Reshaping a nanobody against a short-chain dehydrogenase

The starting design is a 122-residue nanobody set against a short-chain dehydrogenase from Actinomycetota. All structures and binding outcomes here are computed from modelled complexes, not measured.

Target sequence: MQNAVIITGGGSGLGKALAKLLSSKGESVITIDRSGEVDLKADLSTVNGRVEAVQKSLELCPSPKAVVSNAGLSPIHSNPIEILEVNWFGAVHILEHFLSPLSLNAGSSAVAVSSIGAAIGGDPVLEQYLLDRNSDKAIDLVTKLSKASPLDAGIIAYSSCKSALARFVRLNTLKWAEAGVRLNGIAPGKMETPMLDSLLAHPNVSSGIEAMPTGIAKSAPAEEVANVIDFFLNPKSSFVHGQILYVDGGSEALLRPDLI

Starting nanobody: QVQLQESGGGLVQAGGSLRLSCAVSGSILSIKQIGWYRQAPGKQREFVASIFFWILIRYRDSVKGRFTISRDNAKNTVYLQMNSLKPEDTAVYYCNAKQKESDGDSGPQDYWGQGTQVTVSS

Predicted structure:
Amino acid sequence: MQNAVIITGGGSGLGKALAKLLSSKGESVITIDRSGEVDLKADLSTVNGRVEAVQKSLELCPSPKAVVSNAGLSPIHSNPIEILEVNWFGAVHILEHFLSPLSLNAGSSAVAVSSIGAAIGGDPVLEQYLLDRNSDKAIDLVTKLSKASPLDAGIIAYSSCKSALARFVRLNTLKWAEAGVRLNGIAPGKMETPMLDSLLAHPNVSSGIEAMPTGIAKSAPAEEVANVIDFFLNPKSSFVHGQILYVDGGSEALLRPDLI
Amino acid sequence: QVQLQESGGGLVQAGGSLRLSCAVSGSILSIKQIGWYRQAPGKQREFVASIFFWILIRYRDSVKGRFTISRDNAKNTVYLQMNSLKPEDTAVYYCNAKQKESDGDSGPQDYWGQGTQVTVSS
Repeated sequence: MQNAVIITGGGSGLGKALAKLLSSKGESVITIDRSGEVDLKADLSTVNGRVEAVQKSLELCPSPKAVVSNAGLSPIHSNPIEILEVNWFGAVHILEHFLSPLSLNAGSSAVAVSSIGAAIGGDPVLEQYLLDRNSDKAIDLVTKLSKASPLDAGIIAYSSCKSALARFVRLNTLKWAEAGVRLNGIAPGKMETPMLDSLLAHPNVSSGIEAMPTGIAKSAPAEEVANVIDFFLNPKSSFVHGQILYVDGGSEALLRPDLI
Repeated sequence: QVQLQESGGGLVQAGGSLRLSCAVSGSILSIKQIGWYRQAPGKQREFVASIFFWILIRYRDSVKGRFTISRDNAKNTVYLQMNSLKPEDTAVYYCNAKQKESDGDSGPQDYWGQGTQVTVSS
């Protein structure tokens, strides 16, 4: 297989919608997830799972066209440490280990899937531990928070990971440009997925989610967000690099209208 | 710098309703938690309701189902809708905001409003 698009979290939600979109256009797609109907079963919460995911993907496609780091756990996931492991450590492992293979393919690109949570922001100390790759201190901090409230710890971990991931894209602009690979991020707002369904069903979270300001619509189908990722993978976006685009119907702009 | 201004208190008969408002000035995204506390005469200040990271809502058990905390981001305002009021709800109600911290510990970055009196008569 040549010129495949590698998608993590391809078993559900946005990743599944993107895989369907790209396949319908005749693109070769390799989907990775811990569960679901995917090409590669792998658990990105562990180092071995990340290594296996990269290795098996490259066995199938030595020169991928693109990588979409989309796998992520919900802020209400029961284990806040696992949020760190998937949403940050797993995400950056995937991105970094595909840089060299992508660099062998002219016009290649990568997309990191962040969240409106990046604009809300997380814990600045945790974000810095993540960016410094200080996993011991990041885990210790979240473990301490989780003793007081697992739910608080999960929300902080999620927002911190998504903010750190957006910053990772920005901070790596020169390194990825020197390798000849474009790196961008998208930050979805309320997207119609099983994750949003679970948030809207949560008695302590649902009203906060519904109160998130939106301009165009209350939420969007995952397919509409997938169209934006497809644009970032397309040669028509060849001068778009190091950008975080909020795909949220206007939510981020309503929250912080004075930031560019 | 966060500033908080409460309004909407008053006198109401048992079973009635009031809506408290807390106007927030300053950087709203720097706040990790915003909510309401209350203090009755001769008692310690007690938690009533909060919104954490804009999505997680908590209530004191004695008000759950009767009180609703909400926010209007366009107005930078947090509300406490109080229904089915009881005489034991009589207190000064304070808006409280906790800022995000650089080290993850709760710090001295609490901001308080001046309070608004709620009096529930039988």

Residues are numbered sequentially along each chain, not by an antibody scheme. The nanobody sits mainly on CDR2, where Phe52, Phe53, Ile55 and Leu56 surround the target's helical Ile155 and Trp54 rests on target Ile120. Binder Ile57 hydrogen-bonds through its backbone to target Asn204, while binder Arg58 engages target Ser149 and Asp152. CDR1's Leu29 meets target Arg256, and CDR3's Lys100 and Asp105 reach the target's Ile120 backbone and Lys144, respectively. Every substitution below is in the binder, and each mutant is built on and compared with the running best, initially this design.

Problem: What is the expected affinity change for F52Y/E101P/D105S?

Solution: A large predicted decrease, with no reliable pose. Binder Phe52 packs against target Asp152, Ile155 and Ile156, where tyrosine's hydroxyl may be hard to bury. However, proline also constrains CDR3, and serine cannot form the salt bridge to target Lys144.

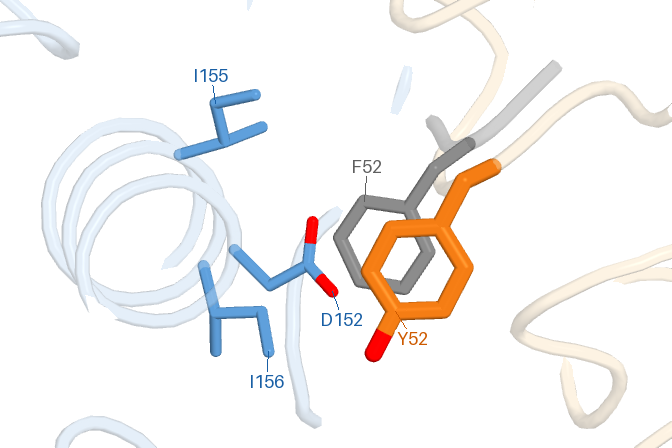
F52Y beside target Asp152, Ile155 and Ile156, with the old side chain gray, the new one orange and target residues blue. Dashes in these pictures mark polar contacts in a single prediction; the text counts only contacts that most of the models share.

Problem: Label F53Y/L56P/D103S as a predicted gain, loss or neutral change in binding.

Solution: A large loss, and the model cannot place the binder confidently. Tyrosine adds polarity where binder Phe53 lies on target Gly122, Ile155 and Ile156. Proline may distort CDR2 just before Ile57's backbone hydrogen bonds. Binder Asp103 only grazes the target, making it a less likely cause.

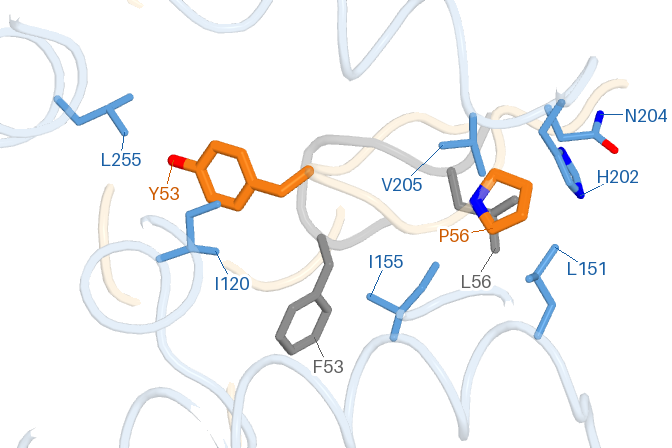
F53Y/L56P laid onto the earlier pose, near target Ile120, Leu151, Ile155 and Asn204.

Problem: What is the modelled binding outcome of L29I/I55F/D105E?

Solution: A large reduction, leaving the pose uncertain. Binder Ile55 fits among target Ile155, Val205 and Ile209, a hydrophobic site that may be too tight for a ring. The other substitutions reshape side chains facing target Arg256 and Lys144, so the blame cannot be assigned.

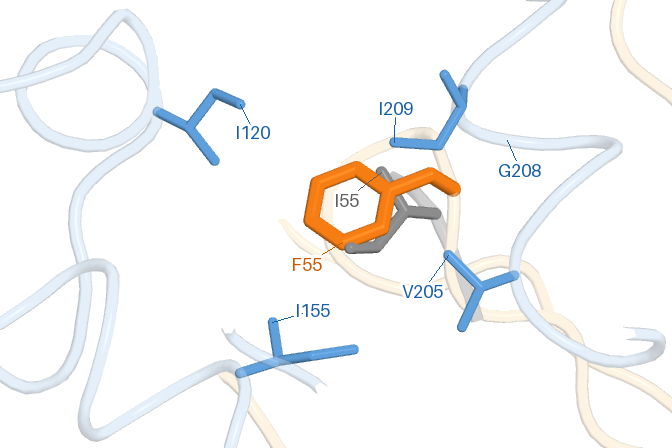
I55F among target Ile155, Val205 and Ile209.

Problem: Does L29R/I55M/D105E reduce predicted affinity?

Solution: Yes, it seems to fall sharply, and no dependable pose emerges. Arginine at binder position 29 could repel target Arg256, while flexible methionine may fill Ile55's site less snugly. D105E recurs, so it too remains suspect.

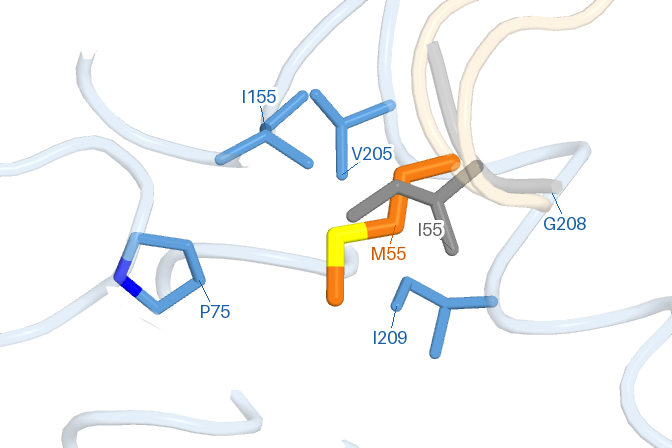
I55M with target Pro75, Ile155, Val205 and Ile209.

Problem: Is F52Y/L56K/D103F predicted to be a stronger binder, a weaker one or unchanged?

Solution: Much weaker, with its placement unresolved. Binder Leu56 covers target Leu151 and Ile155, so lysine would bring charge to a greasy surface. Tyr52's hydroxyl or the added bulk at CDR3 position 103 could contribute.

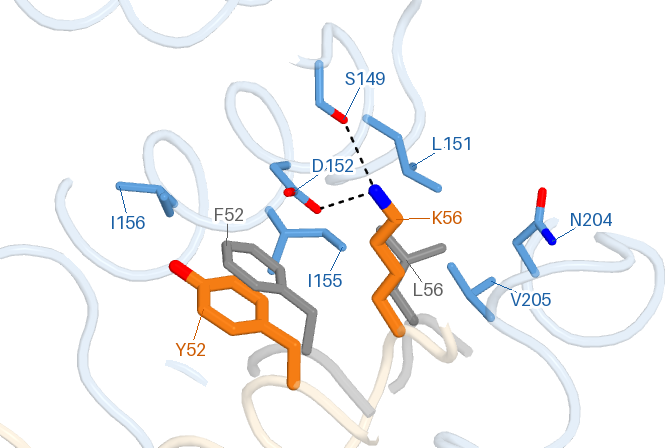
L56K and F52Y near target Leu151, Asp152, Ile155 and Ile156.

Problem: What affinity change is expected from F53L/W54S/R58K?

Solution: A large decrease, without a trustworthy pose. Serine removes the ring resting on target Ile120, and lysine may not reproduce binder Arg58's hydrogen bond to target Ser149 alongside its salt bridge to Asp152. Leucine keeps position 53 hydrophobic, and this mutant cannot separate its effect.

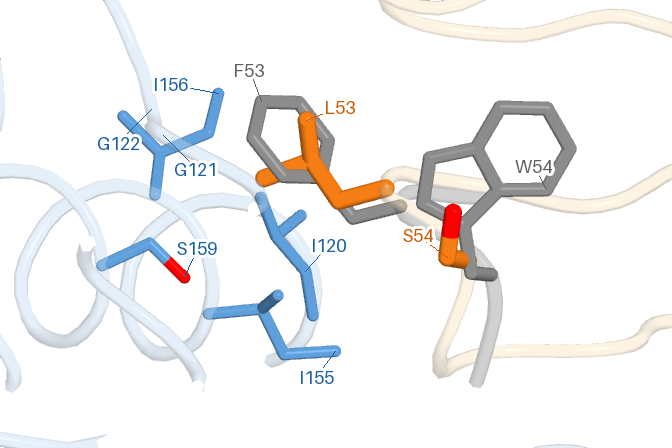
F53L and W54S near target Ile120, Ile155 and Ile156.

Problem: Is W54N/S102W/D105W a gain, a loss or neutral for predicted binding?

Solution: A heavy loss, and the complex does not settle. Binder position 54 again becomes small and polar beside target Ile120. The CDR3 tryptophans may also crowd the surface around target Val125 and Lys144.

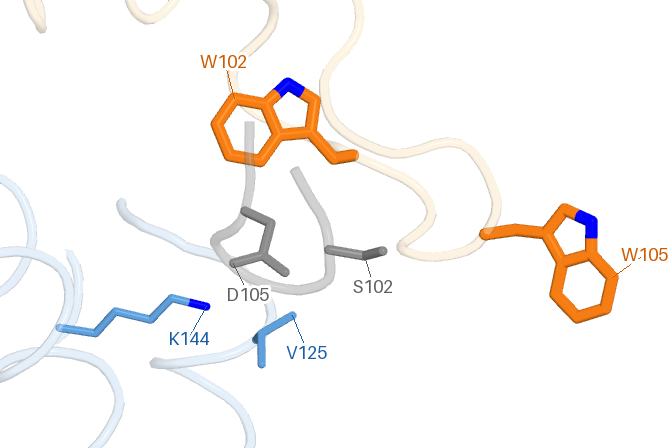
S102W and D105W laid onto the earlier pose, beside target Val125 and Lys144.

Problem: What is the computed binding outcome of F52R/S102W/D103V?

Solution: A steep reduction, with no convincing pose. Arginine might pair with target Asp152, but it would sit against target Ile155 and Ile156 and near the binder's own Arg58. That may be costly, although the CDR3 substitutions confound the reading.

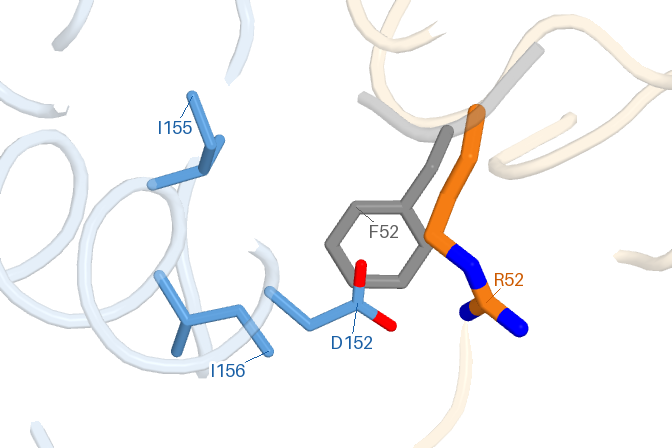
F52R facing target Asp152, Ile155 and Ile156.

Problem: Does L56V/K100R/D105N lower predicted affinity?

Solution: No, it seems steady, and the starting design remains the running best. Binder Val56 keeps target Leu151 and Ile155 but loses Asn204. Binder Arg100 extends its hydrogen bonding from the target's Ile120 backbone to Gly121 and Gly122. The salt bridge to target Lys144 disappears, as does the packing of binder Trp54 on Ile120 and binder Ile55 on Ile155. Gains may offset losses, but the bridge appears dispensable.

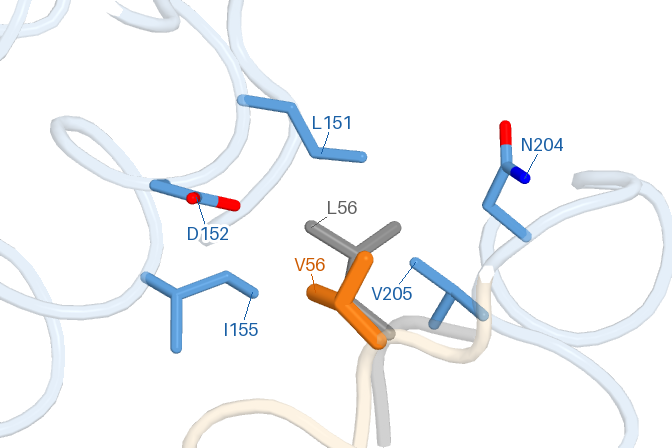
L56V near target Leu151, Ile155 and Asn204.

Problem: Sort F53T/I55V/G104N by predicted binding: stronger, weaker or no change.

Solution: Far weaker, with no clear binding position. Threonine and valine both withdraw hydrophobic bulk from around target Ile155, plausibly leaving gaps. Replacing binder Gly104, which just brushes target Leu145, may also restrict CDR3.

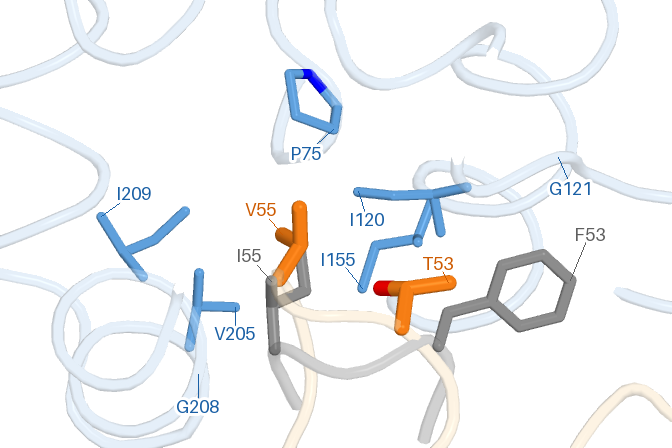
I55V and F53T near target Ile120, Ile155, Val205 and Ile209.

Problem: How is affinity expected to change with F53A/I57L/D105E?

Solution: It decreases, though a pose survives. Binder Ala53 loses target Gly122 and Ile156 and scarcely reaches Ile155. Binder Leu57 retains the backbone hydrogen bonds to target Asn204 but leaves Ser207, and Glu105 finds no lasting partner. Thinner packing is a plausible cause.

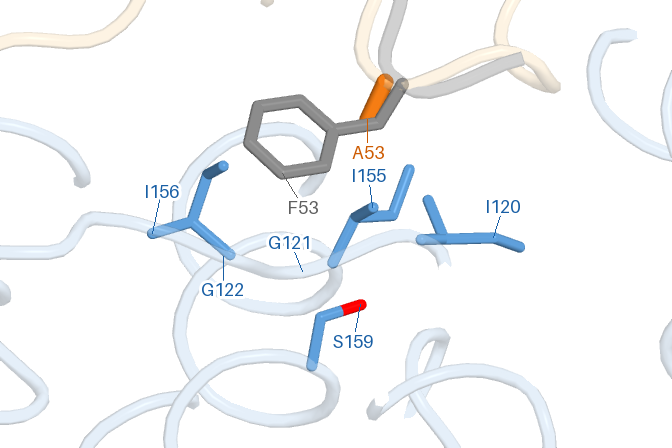
F53A with target Gly122, Ile155 and Ile156.

Problem: Label the predicted effect of L56V/K100R/E101A as gain, loss or neutral.

Solution: Neutral, so the running best stands. Binder Val56 again holds target Leu151 and Ile155, and binder Trp54 again comes off Ile120. Arg100 bonds only to the target's Ile120 backbone, as lysine does, and Ala101 skims target Pro124. Valine at 56 and arginine at 100 look tolerated.

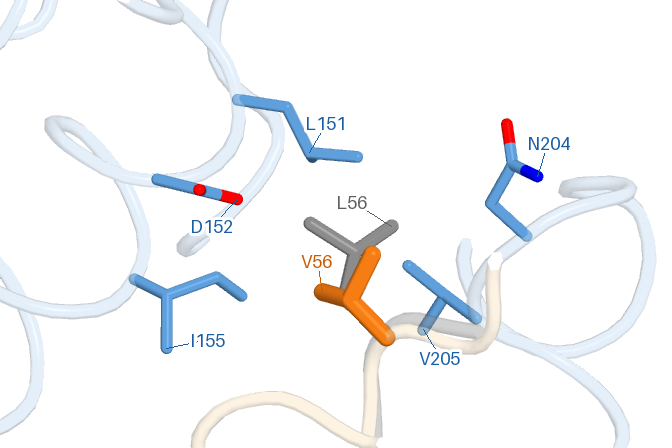
L56V beside target Leu151, Ile155 and Val205.

Problem: What binding outcome is predicted for F52Y/K100F/D105S?

Solution: A large reduction, with the docking in doubt. Phenylalanine cannot donate binder Lys100's hydrogen bond to the target's Ile120 backbone. Yet F52Y and D105S have each appeared only in poor mutants, so that bond is just one explanation.

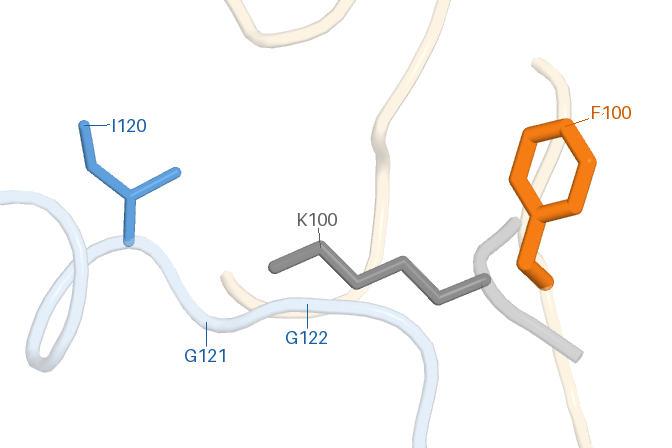
K100F laid onto the earlier pose, beside target Ile120, Gly121 and Gly122.

Problem: Does F53L/L56V/S106E reduce predicted affinity?

Solution: No, it seems to increase, and this mutant becomes the running best. Binder Leu53 keeps target Ile155 and Ile156 while releasing Gly122, Val56 stays on target Leu151 and Ile155, and Glu106 makes no steady contact. Binder Trp54 leaves target Ile120, and binder Glu101 approaches the like-charged target Asp123. These contacts do not explain the gain, though compact aliphatic side chains may suit the helix. F53L alone probably does not account for the poor result of F53L/W54S/R58K.

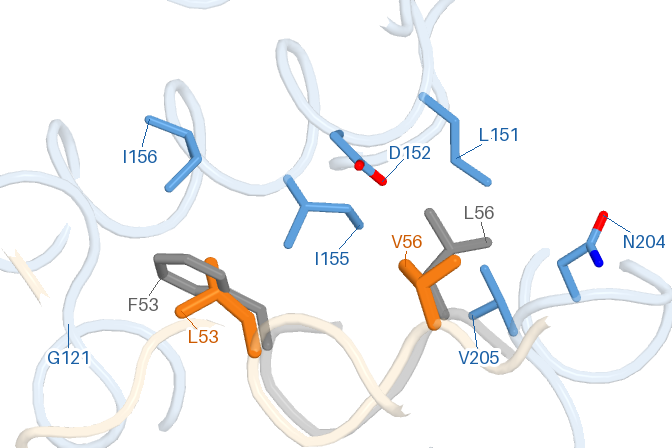
F53L and L56V near target Leu151, Ile155 and Ile156.

Problem: Sort F52L/W54M/P108E, added to the new running best, as predicted stronger, weaker or unchanged.

Solution: Stronger, and all three substitutions are carried forward. Binder Leu52 stays against target Asp152 but gives up Ile156. Met54 lightly touches target Ile120 and Gly208, where tryptophan only grazes Gly208, and Glu108 has no stable partner. Smaller nonpolar side chains may let CDR2 seat more easily, but the contacts single out no cause.

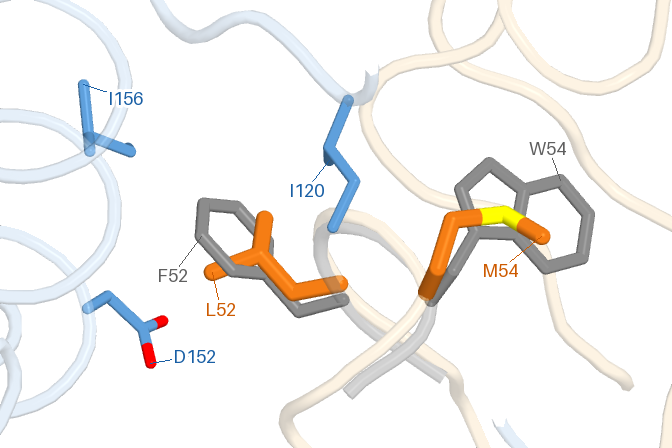
W54M and F52L with target Ile120, Asp152 and Ile156.

The overall best therefore carries F52L/F53L/W54M/L56V/S106E/P108E. It has a confidently modelled interface and is predicted to bind far better than the start.

Final nanobody: QVQLQESGGGLVQAGGSLRLSCAVSGSILSIKQIGWYRQAPGKQREFVASILLMIVIRYRDSVKGRFTISRDNAKNTVYLQMNSLKPEDTAVYYCNAKQKESDGDEGEQDYWGQGTQVTVSS

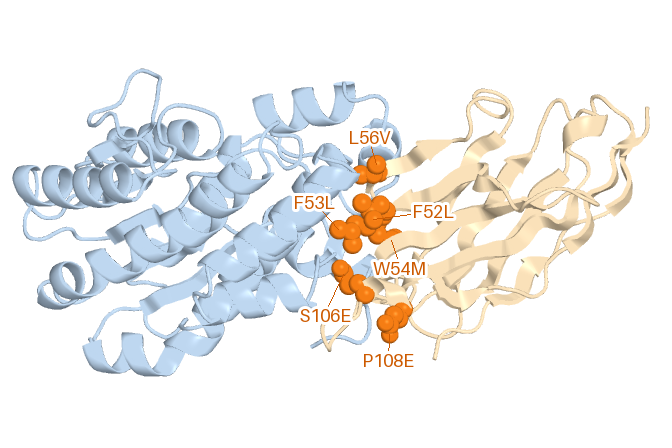
The final complex, with the target pale blue, the binder pale orange and side chains that differ from the start as orange spheres.

The predictions favor an aliphatic CDR2 around target Leu151, Ile155, Ile156, Val205 and Ile209: leucine at binder positions 52 and 53, isoleucine at 55 and valine at 56, with methionine at the lightly engaged 54. They also favor keeping binder Ile57 against target Asn204 and Ser207, Arg58 against target Ser149 and Asp152, and lysine or arginine at 100 to hydrogen-bond with the target's Ile120 backbone. At the edge, binder Leu29 covers target Leu255 and Arg256, and framework Asn73 meets Leu255. The salt bridge to target Lys144 seems optional.

Because substitutions always come in groups, the cautions are inferences. The predictions disfavor polar or charged side chains at binder positions 52 to 56, alanine at 53, proline at 56, replacing Ile55, and new aromatic bulk in CDR3.